Substitutions in a minibinder against Prevotella MutS domain I

The target is a MutS domain I protein from Prevotella, and the sequence used here may be just one domain of it. The site combines a largely hydrophobic helical face with a neighbouring sheet rich in aromatic and basic side chains.

Target sequence: MSIKEIVEAEKSNTSKIYLYREGLFFRAYEVSAFALCSFVHPFKVIKRQLKVLNGEEVAYVGFPASSEEKYLSGRNIIESDDAHKVIGLADPIDLNAFAEWKQGVELKESAPASCSVPEVMGHCEGNGVLEKLRAFNLANSTPMQCMMFIAQLQEILKGLK

Starting minibinder, 67 residues: QKLTKKELKMNKKIMIIAIAYLAKETGDKDDGFQTLFELIDEDDDDDDDDFEEEALKLAISIIDSIQ

The predicted pose of the binder on its target:
């Protein structure tokens, strides 16, 4: 299914979680993403504007397909094949809550969610290593610069005494 | 200087393995998977994927092993 078909189907979704296999990850979109985060596991959410949808904002999440049993064990799997799964929910999804949830998600490309407040005091150094890696400008760095950056992150981990 | 396409792919592979290693050192499984997902989502290059896919499989396995 195309992303356009997926997003259109989500507009009528009130009681199911639709999962789509893309590479090594399952993805859930829009109402399905909200329900997955609400009922299964609070995955971090990505929101992007898609040109194929005339700039419409789409929220989605993903998890490794190899973790399927961890997240879906005991769930009501109505349909299942290699490309997609459908999970039935006992209760309807609160679409007003979905809309508020989606509005609160920051658009992707605003990488550093690091505090815009003064970082003068109380900044916890040891727990930001993956955040720093996520914010690193991979596209503008040589492989050597990437390796040096990773070495710096390793020093941060060791320097936490 | 502008990076070549091969250099960008090398950087992505380095980062895939780095994410797994750093997630294992921090013990943060969920943050590790999320970081991997965001990395592959940003890149729509559909080129030579064999090594990238193997690196990604390894990274996922490493992160999944976190206690």
């Amino acid at each position: 299914m195309s992303i356009k078909e997926i997003v259109e189907a989500e507009k009528s979704n009130t009681s199911k979680i639709y999962l789509y296999r893309e590479g090594l990850f399952f993805r859930a979109y829009e109402v399905s993403a909200f329900a997955l985060c609400s009922f299964v596991h609070p995955f971090k959410v990505i929101k992007r504007q898609l040109k194929v949808l005339n700039g419409e904002e789409v929220a989605y999440v993903g998890f490794p397909a190899s973790s399927e049993e961890k997240y879906l064990s005991g769930r009501n799997i109505i349909e299942s094949d290699d490309a997609h799964k459908v999970i039935g929910l006992a209760d309807p999804i609160d679409l007003n809550a979905f809309a508020e949830w989606k509005q609160g998600v920051e658009l992707k490309e605003s990488a550093p969610a690091s505090c815009s407040v003064p970082e003068v005091m109380g900044h916890c150094e040891g727990n930001g290593v993956l955040e720093k890696l996520r914010a690193f400008n991979l596209a503008n760095s040589t492989p050597m610069q990437c390796m040096m950056f990773i070495a710096q992150l390793q020093e941060i981990l060791k320097g936490l005494k | 200087q502008k990076l070549t396409k091969k250099e960008l792919k090398m950087n992505k592979k380095i980062m895939i393995i780095a994410i797994a290693y750093l997630a294992k050192e921090t013990g943060d499984k969920d943050d590790g998977f999320q970081t991997l997902f965001e990395l592959i989502d940003e890149d729509d290059d559909d080129d030579d994927d064999d090594f990238e896919e193997e690196a990604l499989k390894l990274a996922i396995s490493i992160i999944d092993s976190i206690q």

Nothing here has been tested at the bench, so the structures and all effects on binding are model predictions.

At the start, binder helix 1 lays Ile14, Met15 and Leu22 along the helical face, while helix 2 sets Phe37 against the sheet. Helix 3 touches target Leu24 and Phe25. Each design is built from, and compared with, the best one so far, which I call the reference.

Changing Lys12 to Trp and Lys29 to Ile is predicted to be deleterious. Lys12 grazes target Leu138, whereas the tryptophan finds no lasting partner, and position 29 only brushes target Lys70 either way. The pair probably trades soluble surface for hydrophobic groups that the target does not bury.

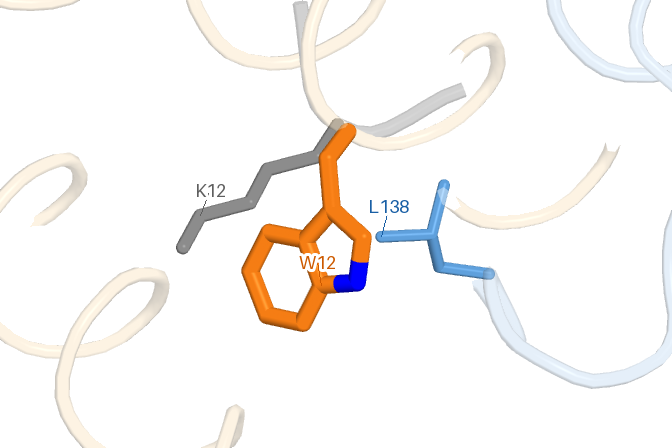
Lys12 to Trp near target Leu138, with the old side chain gray, the new one orange and target residues blue. Here and below, any dashes link polar atoms that lie close in one sampled model; only those that persist from model to model count as bonds in the text.

With Met10 to Ile and Asp41 to Ala, predicted affinity is higher, and this design becomes the reference. Position 10 rests on target Pro143 as before. Ala41 gives up the aspartate's salt bridges to target Arg27, Arg48 and Lys108, but keeps its backbone hydrogen bond to Arg48 and its contact with Tyr60. Binder Asp44 now engages target Arg27 and Tyr60, which may compensate, though neither substitution can be credited alone.

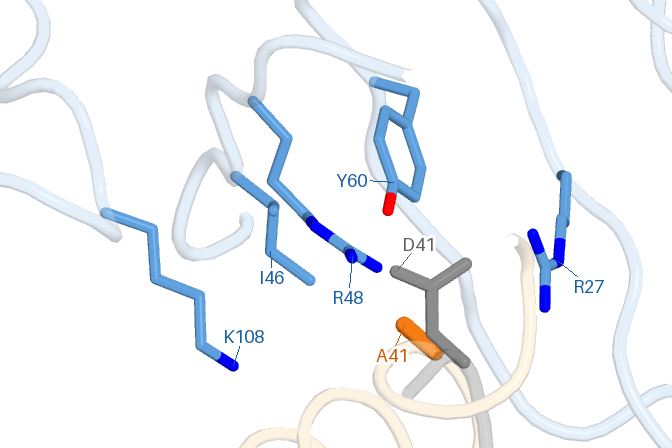
Asp41 to Ala among target Arg27, Ile46, Arg48, Tyr60 and Lys108.

Combining Glu42 to Phe, Asp44 to Thr and Asp45 to Asn lowers predicted affinity. In the reference, Asp44 pairs with target Arg27, while Asp45 pairs with target Arg48 and hydrogen bonds to the backbone of target Lys51. Neither replacement holds a contact, and Phe42 merely skims Arg48. Stripping acids from beside this basic patch is the likely cost.

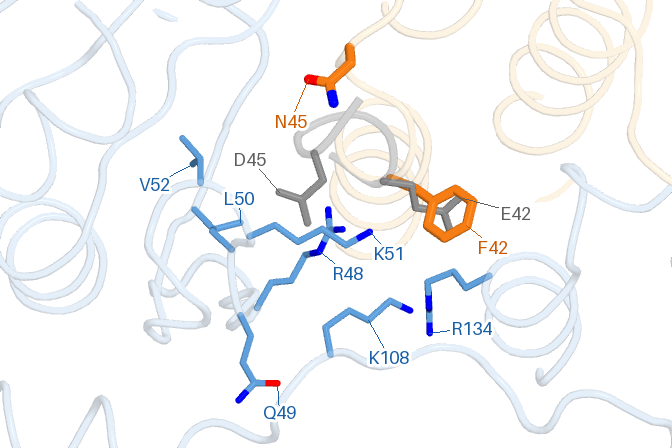
Glu42 to Phe and Asp45 to Asn, with target Arg48 through Val52, Lys108 and Arg134.

Asp45 to Trp alone is predicted to be strongly deleterious. The aspartate's contacts with target Arg48, Leu50 and Lys51 vanish, the indole makes no steady ones, and the binder shifts. Since asparagine also lets go here, the position seems to suit a small, negatively charged side chain.

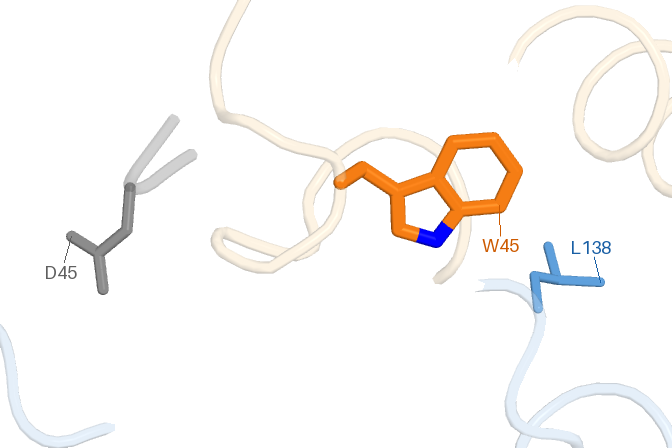
Asp45 to Trp, with the old binder laid onto the new pose and target Leu138 drawn.

Phe33 to His is predicted to be beneficial and is carried forward. Both rings lie against target Pro64, and contacts elsewhere are both gained and lost. A smaller, more polar ring may suit this spot, but the contacts do not explain the gain.

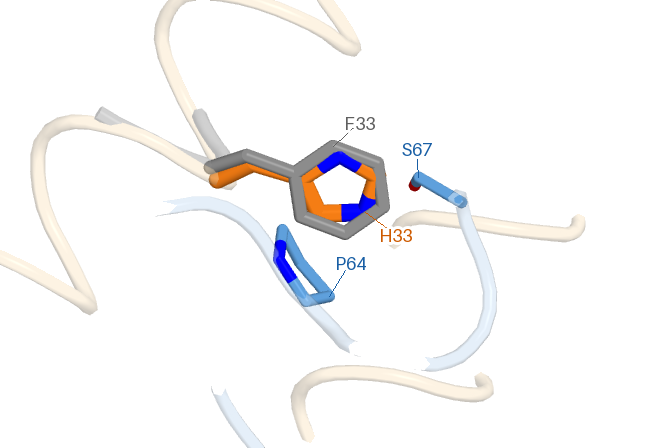
Phe33 to His beside target Pro64 and Ser67.

Predicted affinity is much lower for Ala23 to Asp. The alanine sits just within reach of target Leu130, and the aspartate has no stable target contact. A plausible reason is that a carboxylate is costly to desolvate beside hydrophobic surface, and aspartate also supports a helix less well than alanine.

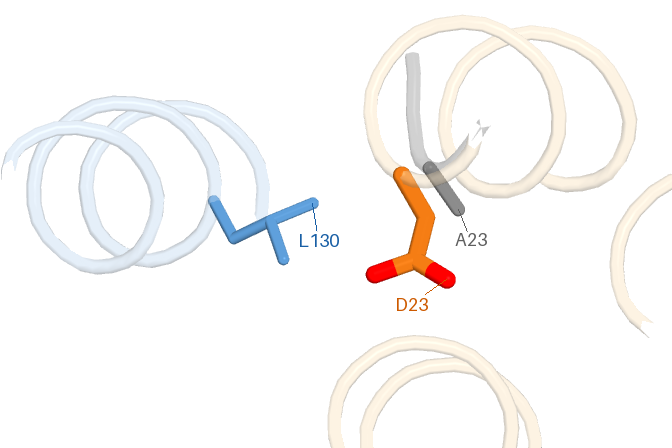
Ala23 to Asp near target Leu130.

Changing Asp43 to Tyr raises predicted affinity, giving a new reference. The aspartate has no steady hold on the target, whereas the tyrosine reaches target Leu138. Its ring appears to extend the hydrophobic interface from a previously idle position.

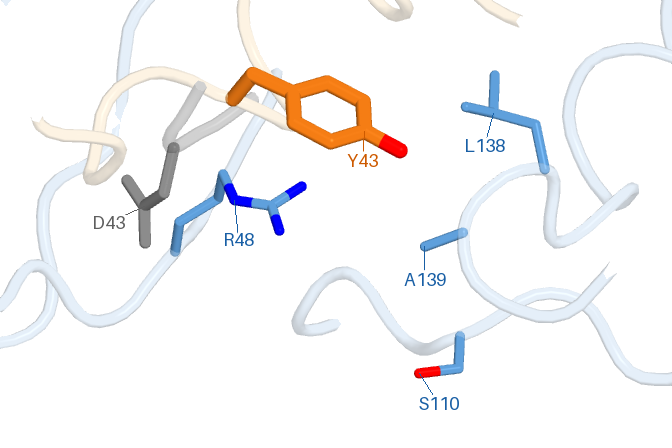
Asp43 to Tyr with target Arg48, Ser110, Leu138 and Ala139.

Together, Leu3 to Val, Ile17 to Leu and Ala20 to Gly are predicted to be very deleterious. Val3 keeps the leucine's contacts with target Ala139 and Ser141 and adds a main-chain hydrogen bond to Ala139. Positions 17 and 20 do not engage the target before or after, so the damage may lie within the binder, where glycine could loosen helix 1.

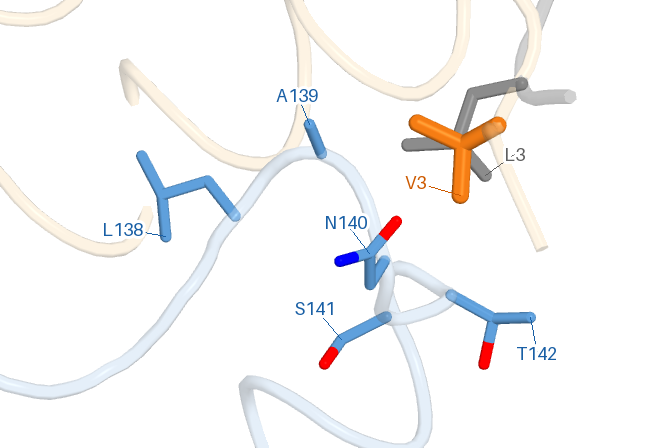
Leu3 to Val beside the target loop from Leu138 to Thr142.

The design with Gln1 to Gly, Leu22 to Ile and Asp44 to Glu is predicted to be neutral, so the reference stands. Gly1 loses a faint touch on target Asn140. Ile22 covers the same hydrophobic patch plus target Leu157, and Glu44 retains target Arg27 and Tyr60 while adding a salt bridge to Arg48. The chemistry at both sites is conserved, which may be why little changes.

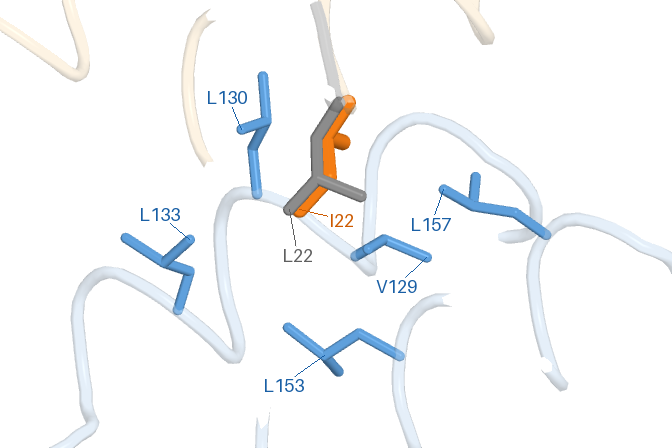
Leu22 to Ile among target Val129, Leu130, Leu133, Leu153 and Leu157.

On its own, Leu3 to Val leaves predicted affinity about the same and is not adopted. The main-chain bond to target Ala139 appears again, while binder Glu38 loses its salt bridge to target Lys44. This points to Ile17 to Leu, Ala20 to Gly or both as the source of the earlier large drop.

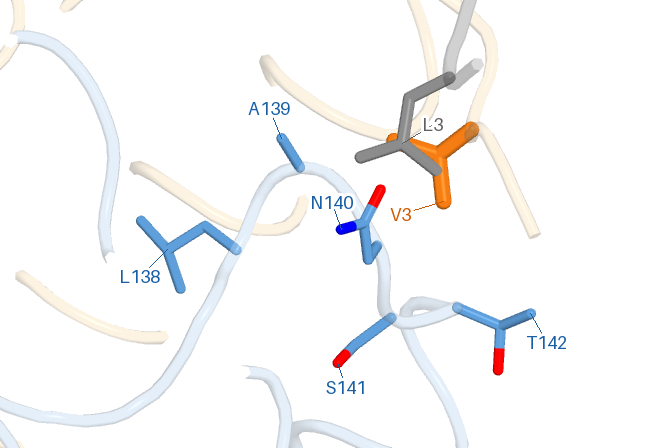
Leu3 to Val with target Ala139, Ser141 and their loop neighbours.

Pairing Leu3 to Val with Glu42 to Pro sharply lowers predicted affinity. Val3 behaves as before, but position 42 loses its backbone hydrogen bond to target Arg48. With the valine neutral alone, proline is the likely cause: it lacks an amide hydrogen and may distort the end of helix 2.

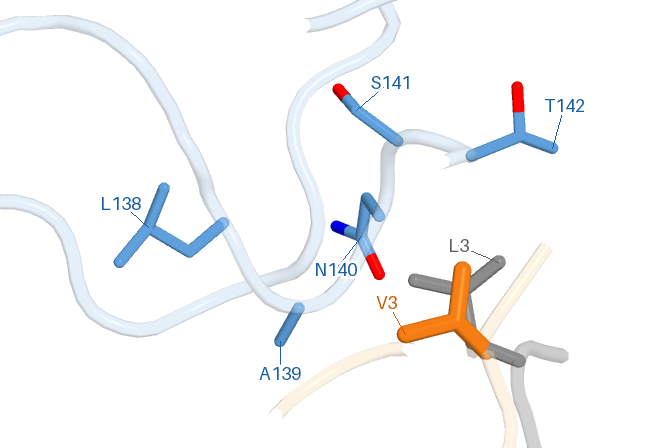
Leu3 to Val against target residues Leu138 to Thr142.

Tyr43 to Leu is predicted to be highly deleterious. Leucine only grazes target Leu138, where the tyrosine lies against it, and binder Glu38 parts from target Lys44. Tyrosine outperforms both aspartate and leucine, suggesting that its reach or flat ring matters more than hydrophobicity alone.

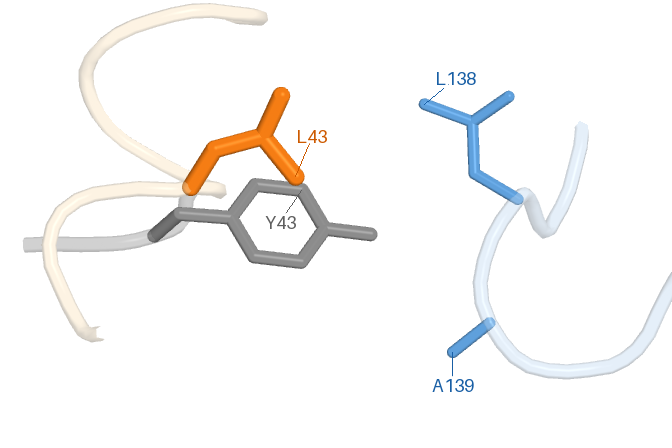
Tyr43 to Leu beside target Leu138 and Ala139.

For Asn11 to Tyr, predicted affinity is essentially unchanged, and the asparagine stays. Asn11 hydrogen bonds to the backbone of target Leu138 and Ser141, whereas tyrosine only brushes target Leu133. The binder shifts and forms other contacts, including binder Ile14 with target Ile150, which may offset the loss.

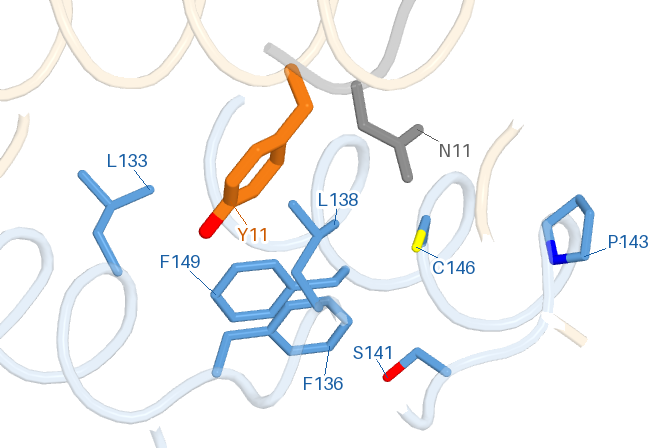
Asn11 to Tyr with target Leu133, Phe136, Leu138, Ser141, Pro143, Cys146 and Phe149.

Lys2 to Pro, Leu3 to Val and Asp30 to Glu are jointly predicted to be beneficial, and all three enter the reference. Pro2 lightly meets target Ala139 and Asn140, where the lysine has no steady contact, and Val3 makes its main-chain bond. Glu30 preserves the hydrogen bond to target His41 and also lies against that residue, though binder Tyr43 slips off target Leu138. As valine alone is neutral, the gain presumably involves Pro2, Glu30 or both.

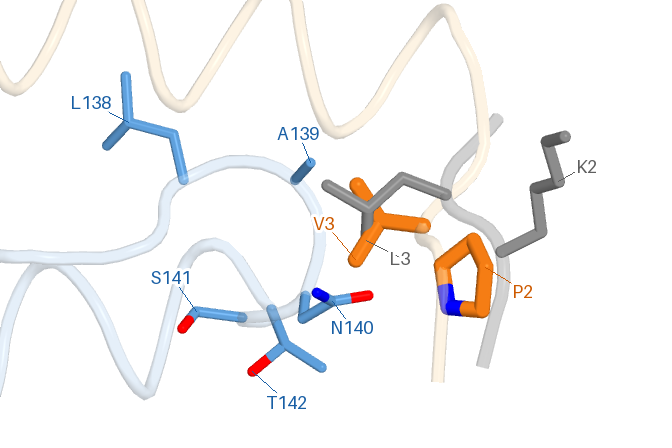
Leu3 to Val and Lys2 to Pro along target Leu138 to Thr142.

Leu22 to Phe is predicted to be neutral and is not kept. The ring leaves target Leu130 and reaches Leu133, Ile150 and Gln154, but binder Met15 and Ile19 lose contacts on that same face. The extra bulk seems to redistribute packing without improving it.

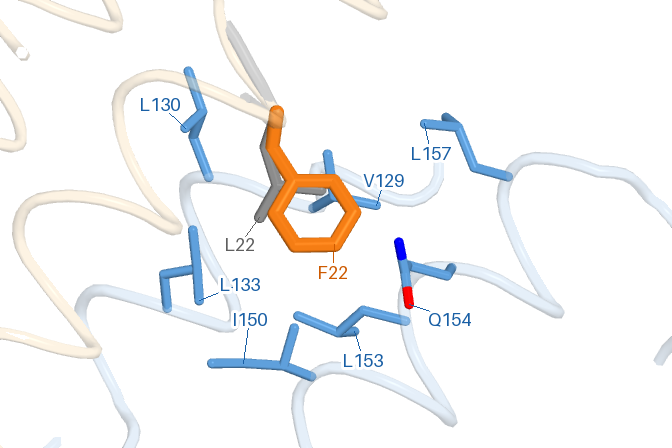
Leu22 to Phe among target Val129, Leu130, Leu133, Ile150, Leu153, Gln154 and Leu157.

Predicted affinity hardly moves with Gln1 to Ser, so the glutamine remains. Either residue only skims target Ala139 and Asn140, as one might expect at a loosely held chain end.

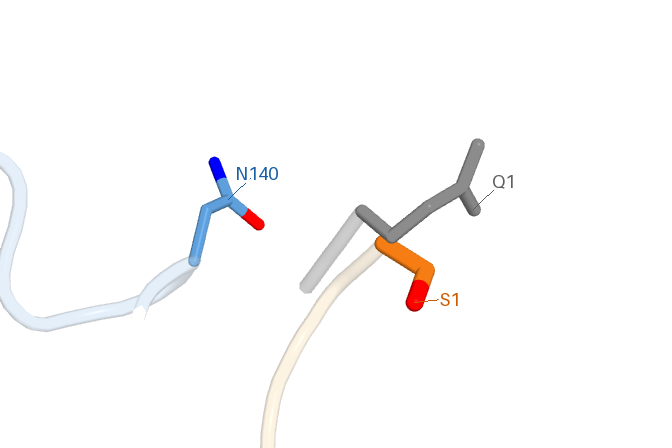
Gln1 to Ser near target Asn140.

Asp31 to Glu is predicted to be neutral, leaving the reference in place. Both acids contact target Leu130 and pair with target Arg134. Glutamate adds a salt bridge to target Lys44, perhaps repaying no more than the cost of ordering a longer side chain.

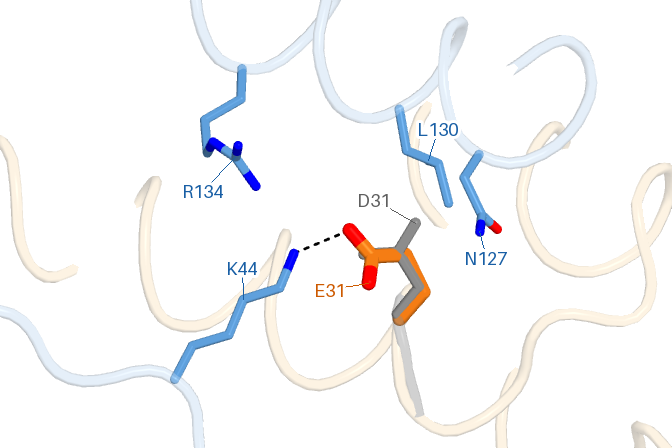
Asp31 to Glu with target Lys44, Asn127, Leu130 and Arg134.

The best design overall carries Lys2 to Pro, Leu3 to Val, Met10 to Ile, Asp30 to Glu, Phe33 to His, Asp41 to Ala and Asp43 to Tyr. Its predicted affinity is far higher than that of the start, and its interface is modelled with confidence.

Final sequence: QPVTKKELKINKKIMIIAIAYLAKETGDKEDGHQTLFELIAEYDDDDDDDFEEEALKLAISIIDSIQ

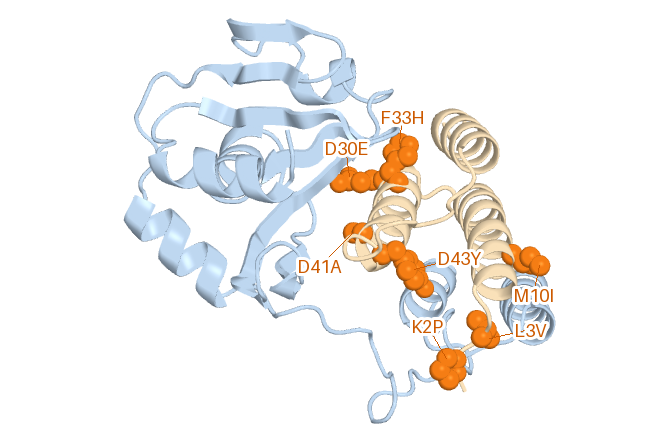
The whole final complex, with the target pale blue, the binder pale orange and side chains that differ from the start as orange spheres.

For this target, the predictions favor a binder that spans both surfaces. Hydrophobic binder residues at 14, 15, 18, 19 and 22 cover the helical face, with no benefit from extra bulk at 22. Binder Phe37 sits on the sheet around target Phe25 and Tyr60, although no substitution tests it. Acids suit binder positions 31 and 44, where either length is tolerated, and aspartate is preferred at 45, beside target Lys51. The predictions also favor histidine over phenylalanine at 33 and tyrosine at 43, while Pro2, Ile10, Glu30 and Ala41 are supported only in combination.

They disfavor removing the acids around binder positions 44 and 45, placing aspartate at 23 or leucine at 43, and probably adding hydrophobic groups with nothing to cover or putting proline or glycine into the interface helices.